# Side-chain swaps in a nanobody against cyanophage Pam3 gp18

The target is the cyanophage baseplate Pam3 plug gp18 domain-containing protein, or possibly one domain of it: MAYNITVPDDENSVQTVTLGGTTFRLGLKYKARTQRWYLSLYDNDDNPLLTEKKLVDGQSITGLWDIEGMFGEIFCERSYGTDIYPSRDTLGIDKPFNLVYYTAEEMSWILRL

The starting binder is a nanobody (VHH) of 123 residues: AVQLQASGGGFVQPGGSLRLSCAASGFTINDYAMGWFRQAPGKEREFVSAIRTNVNLKYYADSVKGRFTISRDNSKNTVYLQMNSLRAEDTATYYCAAGLGPGVRREEIYEYWGQGTQVTVSS

Here is the predicted structure of the unmutated complex.
């Protein structure tokens, strides 16, 4: 299965998400100086698991990291247009760029290739 | 056996409309990414549109955004591509496909492919 991750209309947010049965704290930050979005991930005690990974179309944010309790991967995906980076106003549900969690079962399909 | 059956192609004048259908059997379309690709003679096959119903995401190539609309009818296990404002450059064989995983614009995620249906746009 794949799941949308909600993106608050805020340049700096932290939310609790449940991914594959494990609960995480997920931070999203837009840095105006770089004009880029970044994702951070924390456990329930706010220990950092992943810090300030830049969102890029089609790139797995978590796929190079062995994150305890996360067996799927988070991607930033563009549904239309030609930009490779989301801007301040183009990330979120009903917008060109979305954060999508793909379960381990869904990821195993692509790995067989 | 998994099968995808594409239909609805034909001849149309520029500015006209067609609706393509992709009927699936052997699996439930709601569990898959369902995509449309097209190939014109002498060109590589290219992404047109895709849908993931379980995340309510619809994807479009930039060249068709605003003119083409992807949809599905789960009761008929069928995906549709409504093509409006057709142009000569839309002339191609259109293929539907089913796959899993990220990267719906890439052919590599699609394991199952239907036969093509021809769309010809000319005056």
């Amino acid at each position: 299965m794949a799941y949308n991750i909600t993106v608050p209309d805020d340049e700096n947010s932290v939310q609790t998400v449940t991914l594959g049965g494990t609960t995480f704290r997920l931070g999203l930050k837009y840095k105006a100086r770089t004009q880029r979005w970044y994702l951070s991930l924390y456990d329930n005690d706010d220990n950092p698991l992943l810090t300030e990974k830049k969102l890029v179309d089609g790139q797995s944010i978590t796929g190079l990291w062995d994150i305890e309790g996360m067996f799927g991967e988070i991607f930033c995906e563009r549904s239309y247009g030609t930009d490779i980076y989301p801007s301040r106003d183009t990330l979120g549900i009903d917008k060109p760029f979305n954060l999508v969690y793909y379960t381990a079962e869904e990821m195993s399909w692509i790995l067989r290739l | 056996a998994v099968q995808l059956q594409a239909s609805g192609g034909g001849f149309v004048q520029p500015g006209g409309s067609l609706r393509l259908s992709c009927a699936a059997s052997g699996f439930t379309i709601n569990d898959y990414a369902m995509g449309w690709f097209r190939q014109a003679p002498g060109k590589e096959r290219e992404f047109v549109s895709a849908i993931r119903t379980n995340v309510n995401l619809k994807y479009y190539a930039d060249s068709v955004k605003g003119r083409f609309t992807i949809s599905r009818d789960n009761s008929k296990n069928t995906v549709y591509l409504q093509m409006n404002s057709l142009r000569a450059e839309d002339t191609a064989t259109y293929y539907c496909a089913a796959g899993l995983g990220p990267g719906v614009r890439r052919e590599e995620i699609y394991e199952y492919w239907g036969q093509g249906t021809q769309v010809t746009v000319s005056s």

Numbering runs sequentially along each chain and follows no antibody scheme. All structures and binding effects here are computed, and only experiment could confirm them.

The site on the target has three parts. A helix carries acidic E105 and E106, hydrophobic M107, W109 and I110, and basic R112. Strands contribute F75, E77, R78, N98, V100 and Y102. Loops supply M1 to N4, D57, S79 to T82, and L113.

The starting nanobody meets the helix mainly through its CDR3 loop. CDR2 reaches the target's N-terminus and strands, while framework residues lie along target S79 to G81. Each mutant is made from the incumbent, the best design so far, and compared with it.

## G99D

The swap G99D is made in CDR3, and the predicted outcome for binding is a steep decline. Binder G99 only grazes target W109, and with aspartate there the nanobody cannot be placed reliably on the target. A charged side chain may fit poorly beside the indole ring, or the loop may need glycine's backbone freedom. The starting design remains the incumbent.

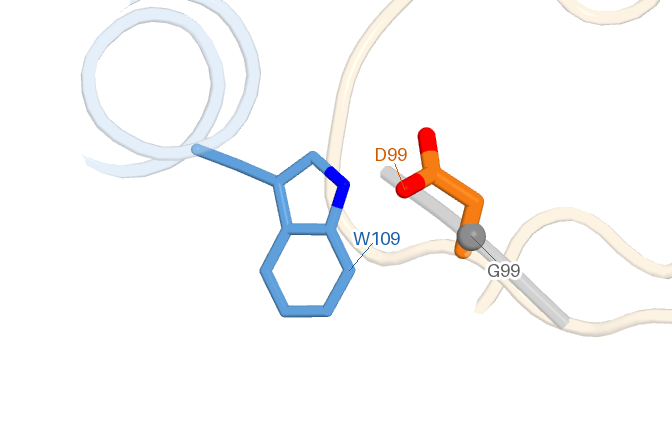
G99D laid onto the earlier design's pose near target W109, with the old side chain gray, the new one orange and the target blue. Throughout, dashed lines are the polar contacts of just the one model drawn; the description keeps to bonds found in a majority of the models.

## G103F

If we introduce G103F in CDR3, what we see is looser predicted binding. The glycine lightly brushes target E77, whereas the mutant has no dependable modelled arrangement. A bulky nonpolar ring may be ill suited to the neighbourhood of a carboxylate. Glycine stays.

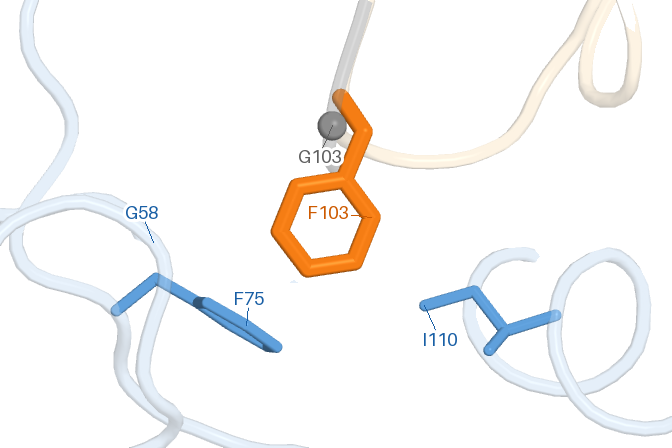
G103F with target G58, F75 and I110.

## R106Y

R106Y may render the binder less potent than the incumbent, according to the prediction. This CDR3 arginine has no lasting contact with the target, and the mutant's placement is uncertain, so contacts do not explain the loss. The swap is dropped.

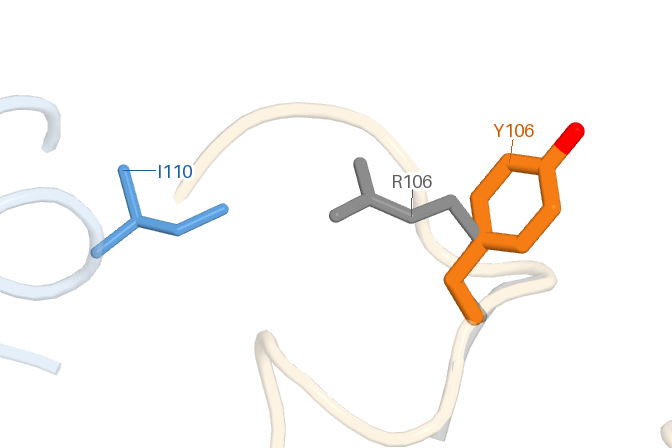
R106Y with target I110.

## E111R

Against the target, E111R makes for a better predicted binder. The CDR3 glutamate rests on target W109 and forms a salt bridge with target R112. Arginine gives up that bridge but lies against both W109 and L113.

Elsewhere, binder R105 gains a salt bridge to target D57 and loses its hydrogen bond to the S79 backbone, while binder R52 comes away from target Y102. The wider packing and new ion pair plausibly outweigh these losses. This mutant becomes the incumbent.

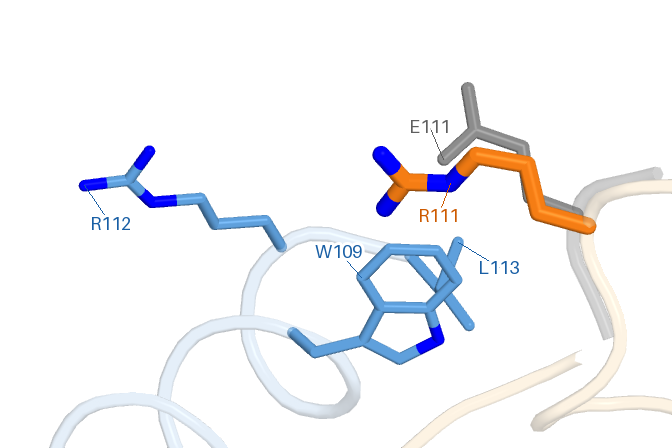
E111R with target W109, R112 and L113.

## V55Y and Y112S

What V55Y and Y112S together do to predicted binding is reduce it sharply. In the incumbent, V55 of CDR2 nestles against target A2, Y3 and N4, and Y112 of CDR3 leans on target W109. No trustworthy complex emerges for the mutant. Crowding at the N-terminus, loss of aromatic packing or both could be responsible, and neither swap is kept.

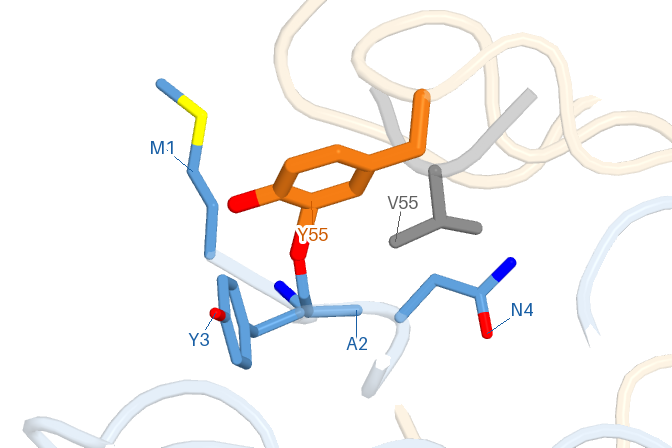
V55Y with target M1, A2, Y3 and N4.

## Y59R

Y59R renders the binder far less potent in the prediction. This CDR2 tyrosine hydrogen-bonds to target E77 and sits against E77 and S79. Arginine could in principle pair with the glutamate, yet the mutant finds no convincing placement. The spot seems to suit a ring with a well-positioned hydroxyl more than a flexible cation. Tyrosine stays.

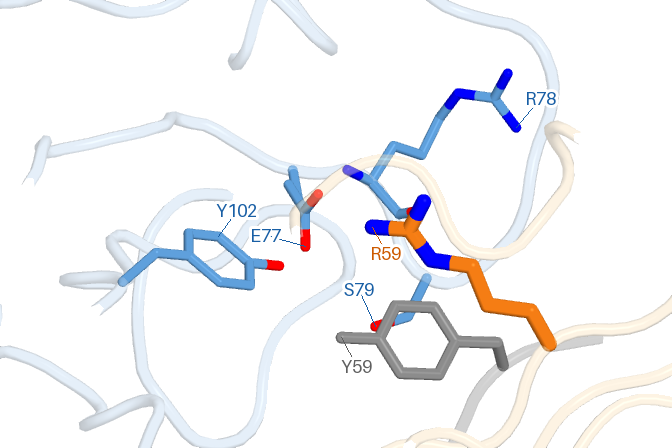
Y59R with target E77, R78, S79 and Y102.

## G103Y

The swap G103Y is made, and the computed outcome for binding is essentially no change. Where glycine scarcely reaches target E77, tyrosine hydrogen-bonds to target D57, contacts D57 and G58, and bonds to E77 through its backbone. Its hydroxyl, which phenylalanine lacks, may just repay the cost of fitting a ring here, although the two swaps are made in different backgrounds. The incumbent stands.

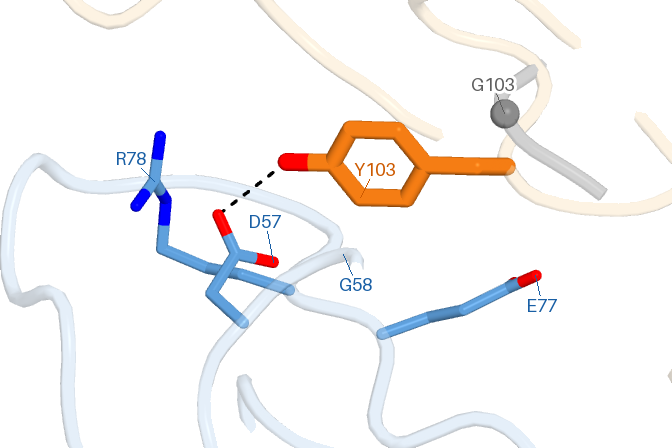
G103Y with target D57, G58, E77 and R78.

## V55N

If we introduce V55N, we see looser modelled binding. Valine's packing across target A2, Y3 and N4 gives way to a hydrogen bond with N4. Binder R52 gains packing and a hydrogen bond at target Y102, but binder R52, L100 and G101 all lose their hold on target E106. A polar amide appears a poor substitute for a compact nonpolar group here, so valine is retained.

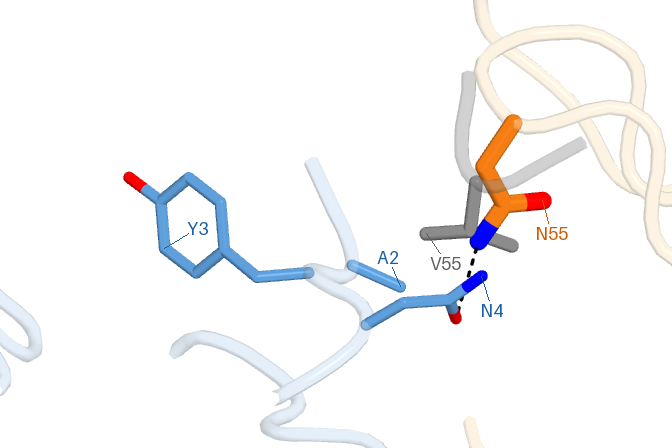
V55N with target A2, Y3 and N4.

## P102Y

P102Y may leave the binder much less potent than the incumbent, as computed. This CDR3 proline sits in a hydrophobic patch formed by target F75, Y102, M107 and I110. With tyrosine, the complex cannot be modelled with confidence. The larger ring probably overfills the patch, and the loop also loses proline's backbone constraint. Proline stays.

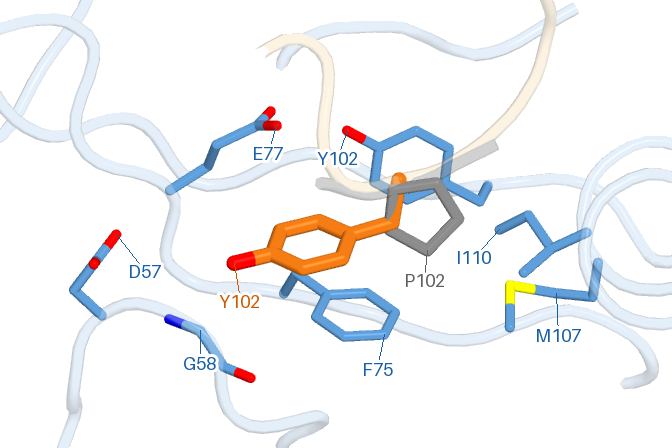
Binder P102Y with target D57, G58, F75, E77, Y102, M107 and I110.

## L100R and V104P

Together, L100R and V104P in CDR3 make for a better predicted binder. Binder L100 lies against target E106 and W109, with a backbone hydrogen bond to W109. Arginine preserves all of this and adds salt bridges to target E105 and E106, its aliphatic stem standing in for leucine.

Binder V104 has no persistent contact, and proline only skims target E77 and Y102, though it may stiffen the loop. The charge pairing is an attractive explanation, but the swaps cannot be credited separately. Both join E111R in the new incumbent.

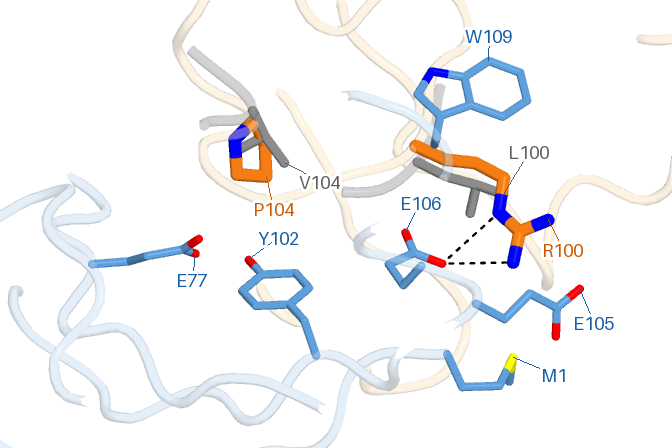
L100R and V104P with target M1, E77, Y102, E105, E106 and W109.

## Y59N and R111E

What Y59N and R111E do to expected binding is reduce it greatly. In the incumbent, binder Y59 bonds to target E77 and rests on S79, while binder R111 lies on target W109 and bonds to its backbone. The mutant has no reliable placement. Asparagine may be too short to replace tyrosine, and R111E undoes an earlier gain, but their shares of the loss are unknown. Neither is kept.

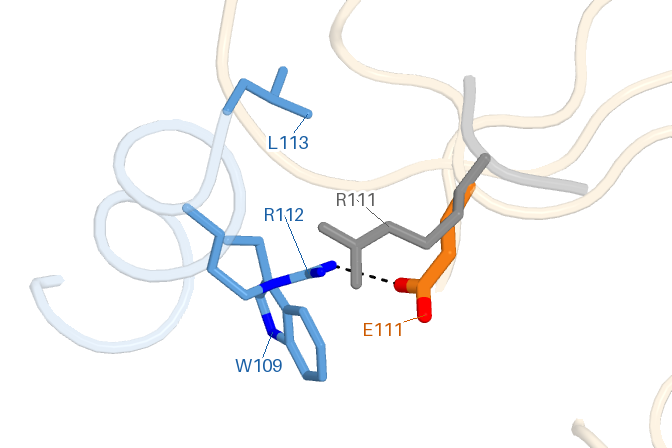
R111E with target W109, R112 and L113.

## G103F and P104V

G103F with P104V renders the binder less potent in the model. Phenylalanine trades glycine's backbone hydrogen bond to target E77 for packing against target G58, F75 and I110. Valine loses proline's faint contacts, and binder R52 gains a hydrogen bond to target Y102. The decline agrees with that of G103F alone, though P104V may contribute. The incumbent is unchanged.

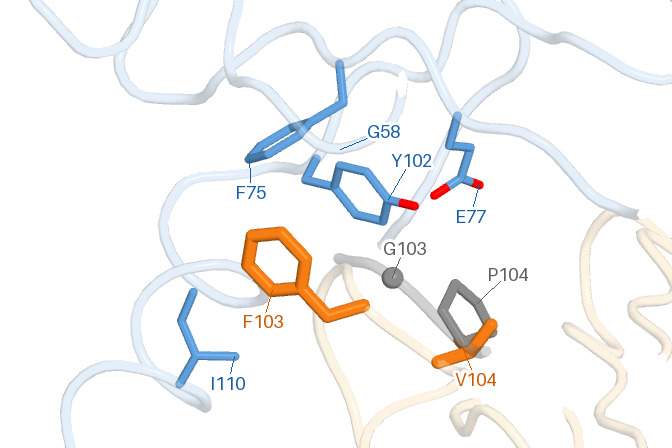
G103F and P104V with target G58, F75, E77, Y102 and I110.

## G99F

The swap G99F is made, and the outcome is a large decline in predicted binding. Like glycine, phenylalanine makes only glancing contact with target W109. Next door, however, binder R100 loses its salt bridge to target E106 and its backbone hydrogen bond to W109, and binder R52 also loses its bridge to E106. Since aspartate and phenylalanine both fare badly, the loop's shape probably depends on glycine, which stays.

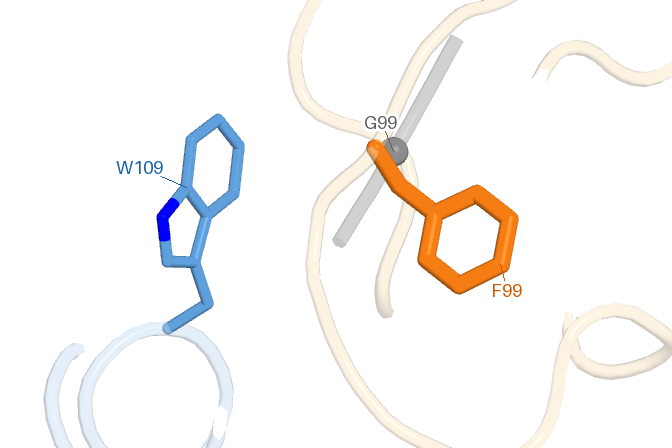
G99F with target W109.

## R100I

If we introduce R100I, we see much looser computed binding. Isoleucine still touches target E106 and W109, but the salt bridges to E105 and E106 disappear. So do the backbone hydrogen bonds from binder residues 100 and 109 to target W109, and from binder G101 to E106. This single swap supports arginine's value, although isoleucine's branching near the backbone may add a penalty of its own. Arginine is retained.

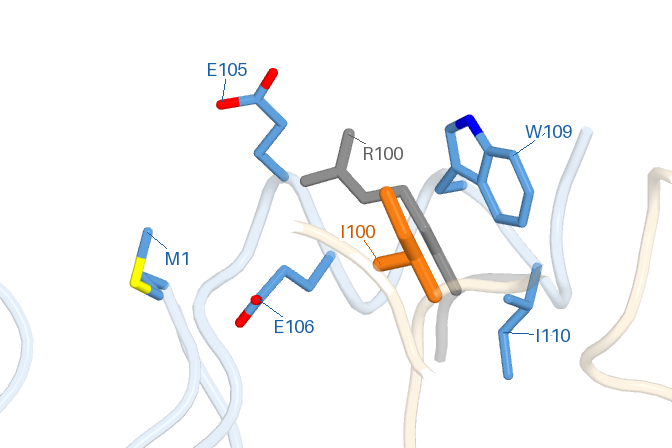
R100I with target M1, E105, E106, W109 and I110.

## G101D

G101D may make the binder far less potent, by prediction. Glycine's backbone bonds to target E106, whereas aspartate contacts target W109 and I110 and bonds to the I110 backbone. Binder L57 picks up target N98, but binder R52 and R100 lose their salt bridges to E106, and R100 its packing there. An added carboxylate plausibly repels the helix's glutamates or displaces the loop. The swap is dropped.

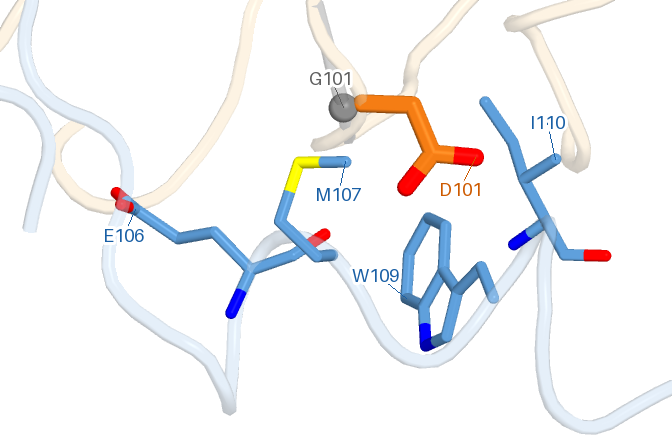
G101D with target E106, M107, W109 and I110.

## R52L

Against the target, R52L makes for a better modelled binder. This CDR2 arginine lies on target A2 and Y102 and forms a salt bridge with E106, and leucine keeps only the packing. Binder L57 now meets target N98, and binder Y59 meets target R78. Meanwhile binder R100 loses its packing on E106 and backbone bond to W109, and binder G101 its bond to E106.

A compact hydrophobic residue may let CDR2 settle closer to the strands, enough to offset the lost polar contacts. The swap is carried forward.

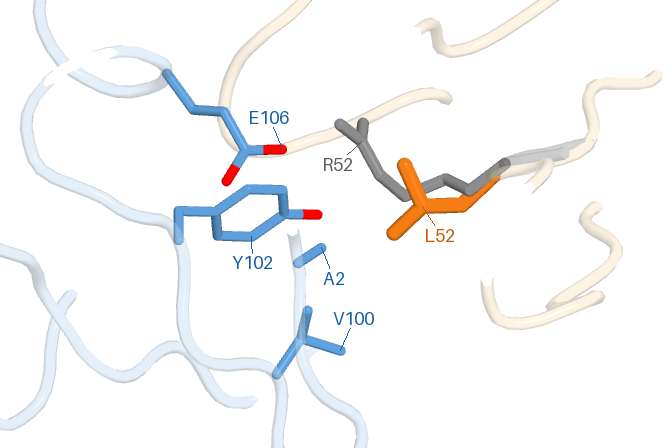
R52L with target A2, V100, Y102 and E106.

## The design with R52L, L100R, V104P and E111R

The best design overall is predicted to bind far better than the start, and its interface is modelled with confidence.

Its sequence is: AVQLQASGGGFVQPGGSLRLSCAASGFTINDYAMGWFRQAPGKEREFVSAILTNVNLKYYADSVKGRFTISRDNSKNTVYLQMNSLRAEDTATYYCAAGRGPGPRREEIYRYWGQGTQVTVSS

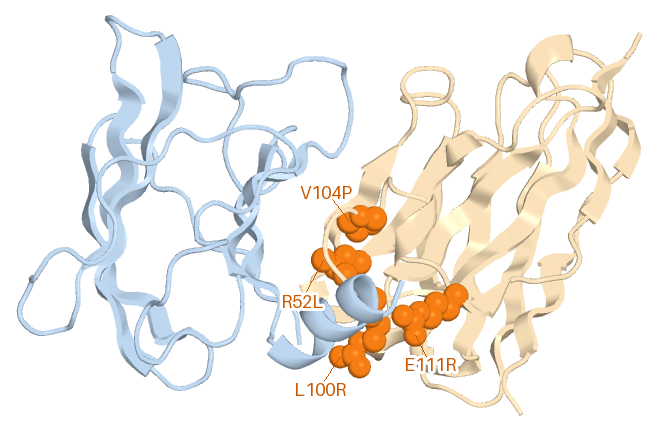
The whole final complex, with the target pale blue, the binder pale orange and the side chains that differ from the start as orange spheres.

## What the target wants from a binder

The predictions favor a binder that surrounds target W109, here with Y32, R100, R111 and Y112. Arginine suits binder positions 100 and 111, apparently because it combines a long packing surface with polar reach: R100 pairs with target E105, and R111 extends to target L113 despite the like charge of nearby R112. Binder P102 fills the hydrophobic patch, and binder R105 pairs with target D57. P104 belongs to the favored set, though its own contribution is unresolved.

In CDR2, the predictions favor aliphatic side chains at 52 and 55, against the target's N-terminus, and tyrosine at 59 for target E77. The framework adds a backbone pairing between binder Y60 and target S79.

They disfavor replacing binder G99 or G101, putting tyrosine at 102 or 106, and exchanging R100 for isoleucine. At 103, tyrosine is tolerated and phenylalanine is best avoided. Throughout, the fit of a whole loop seems to matter more than any one contact, since both E111R and R52L surrender a salt bridge and still improve predicted binding.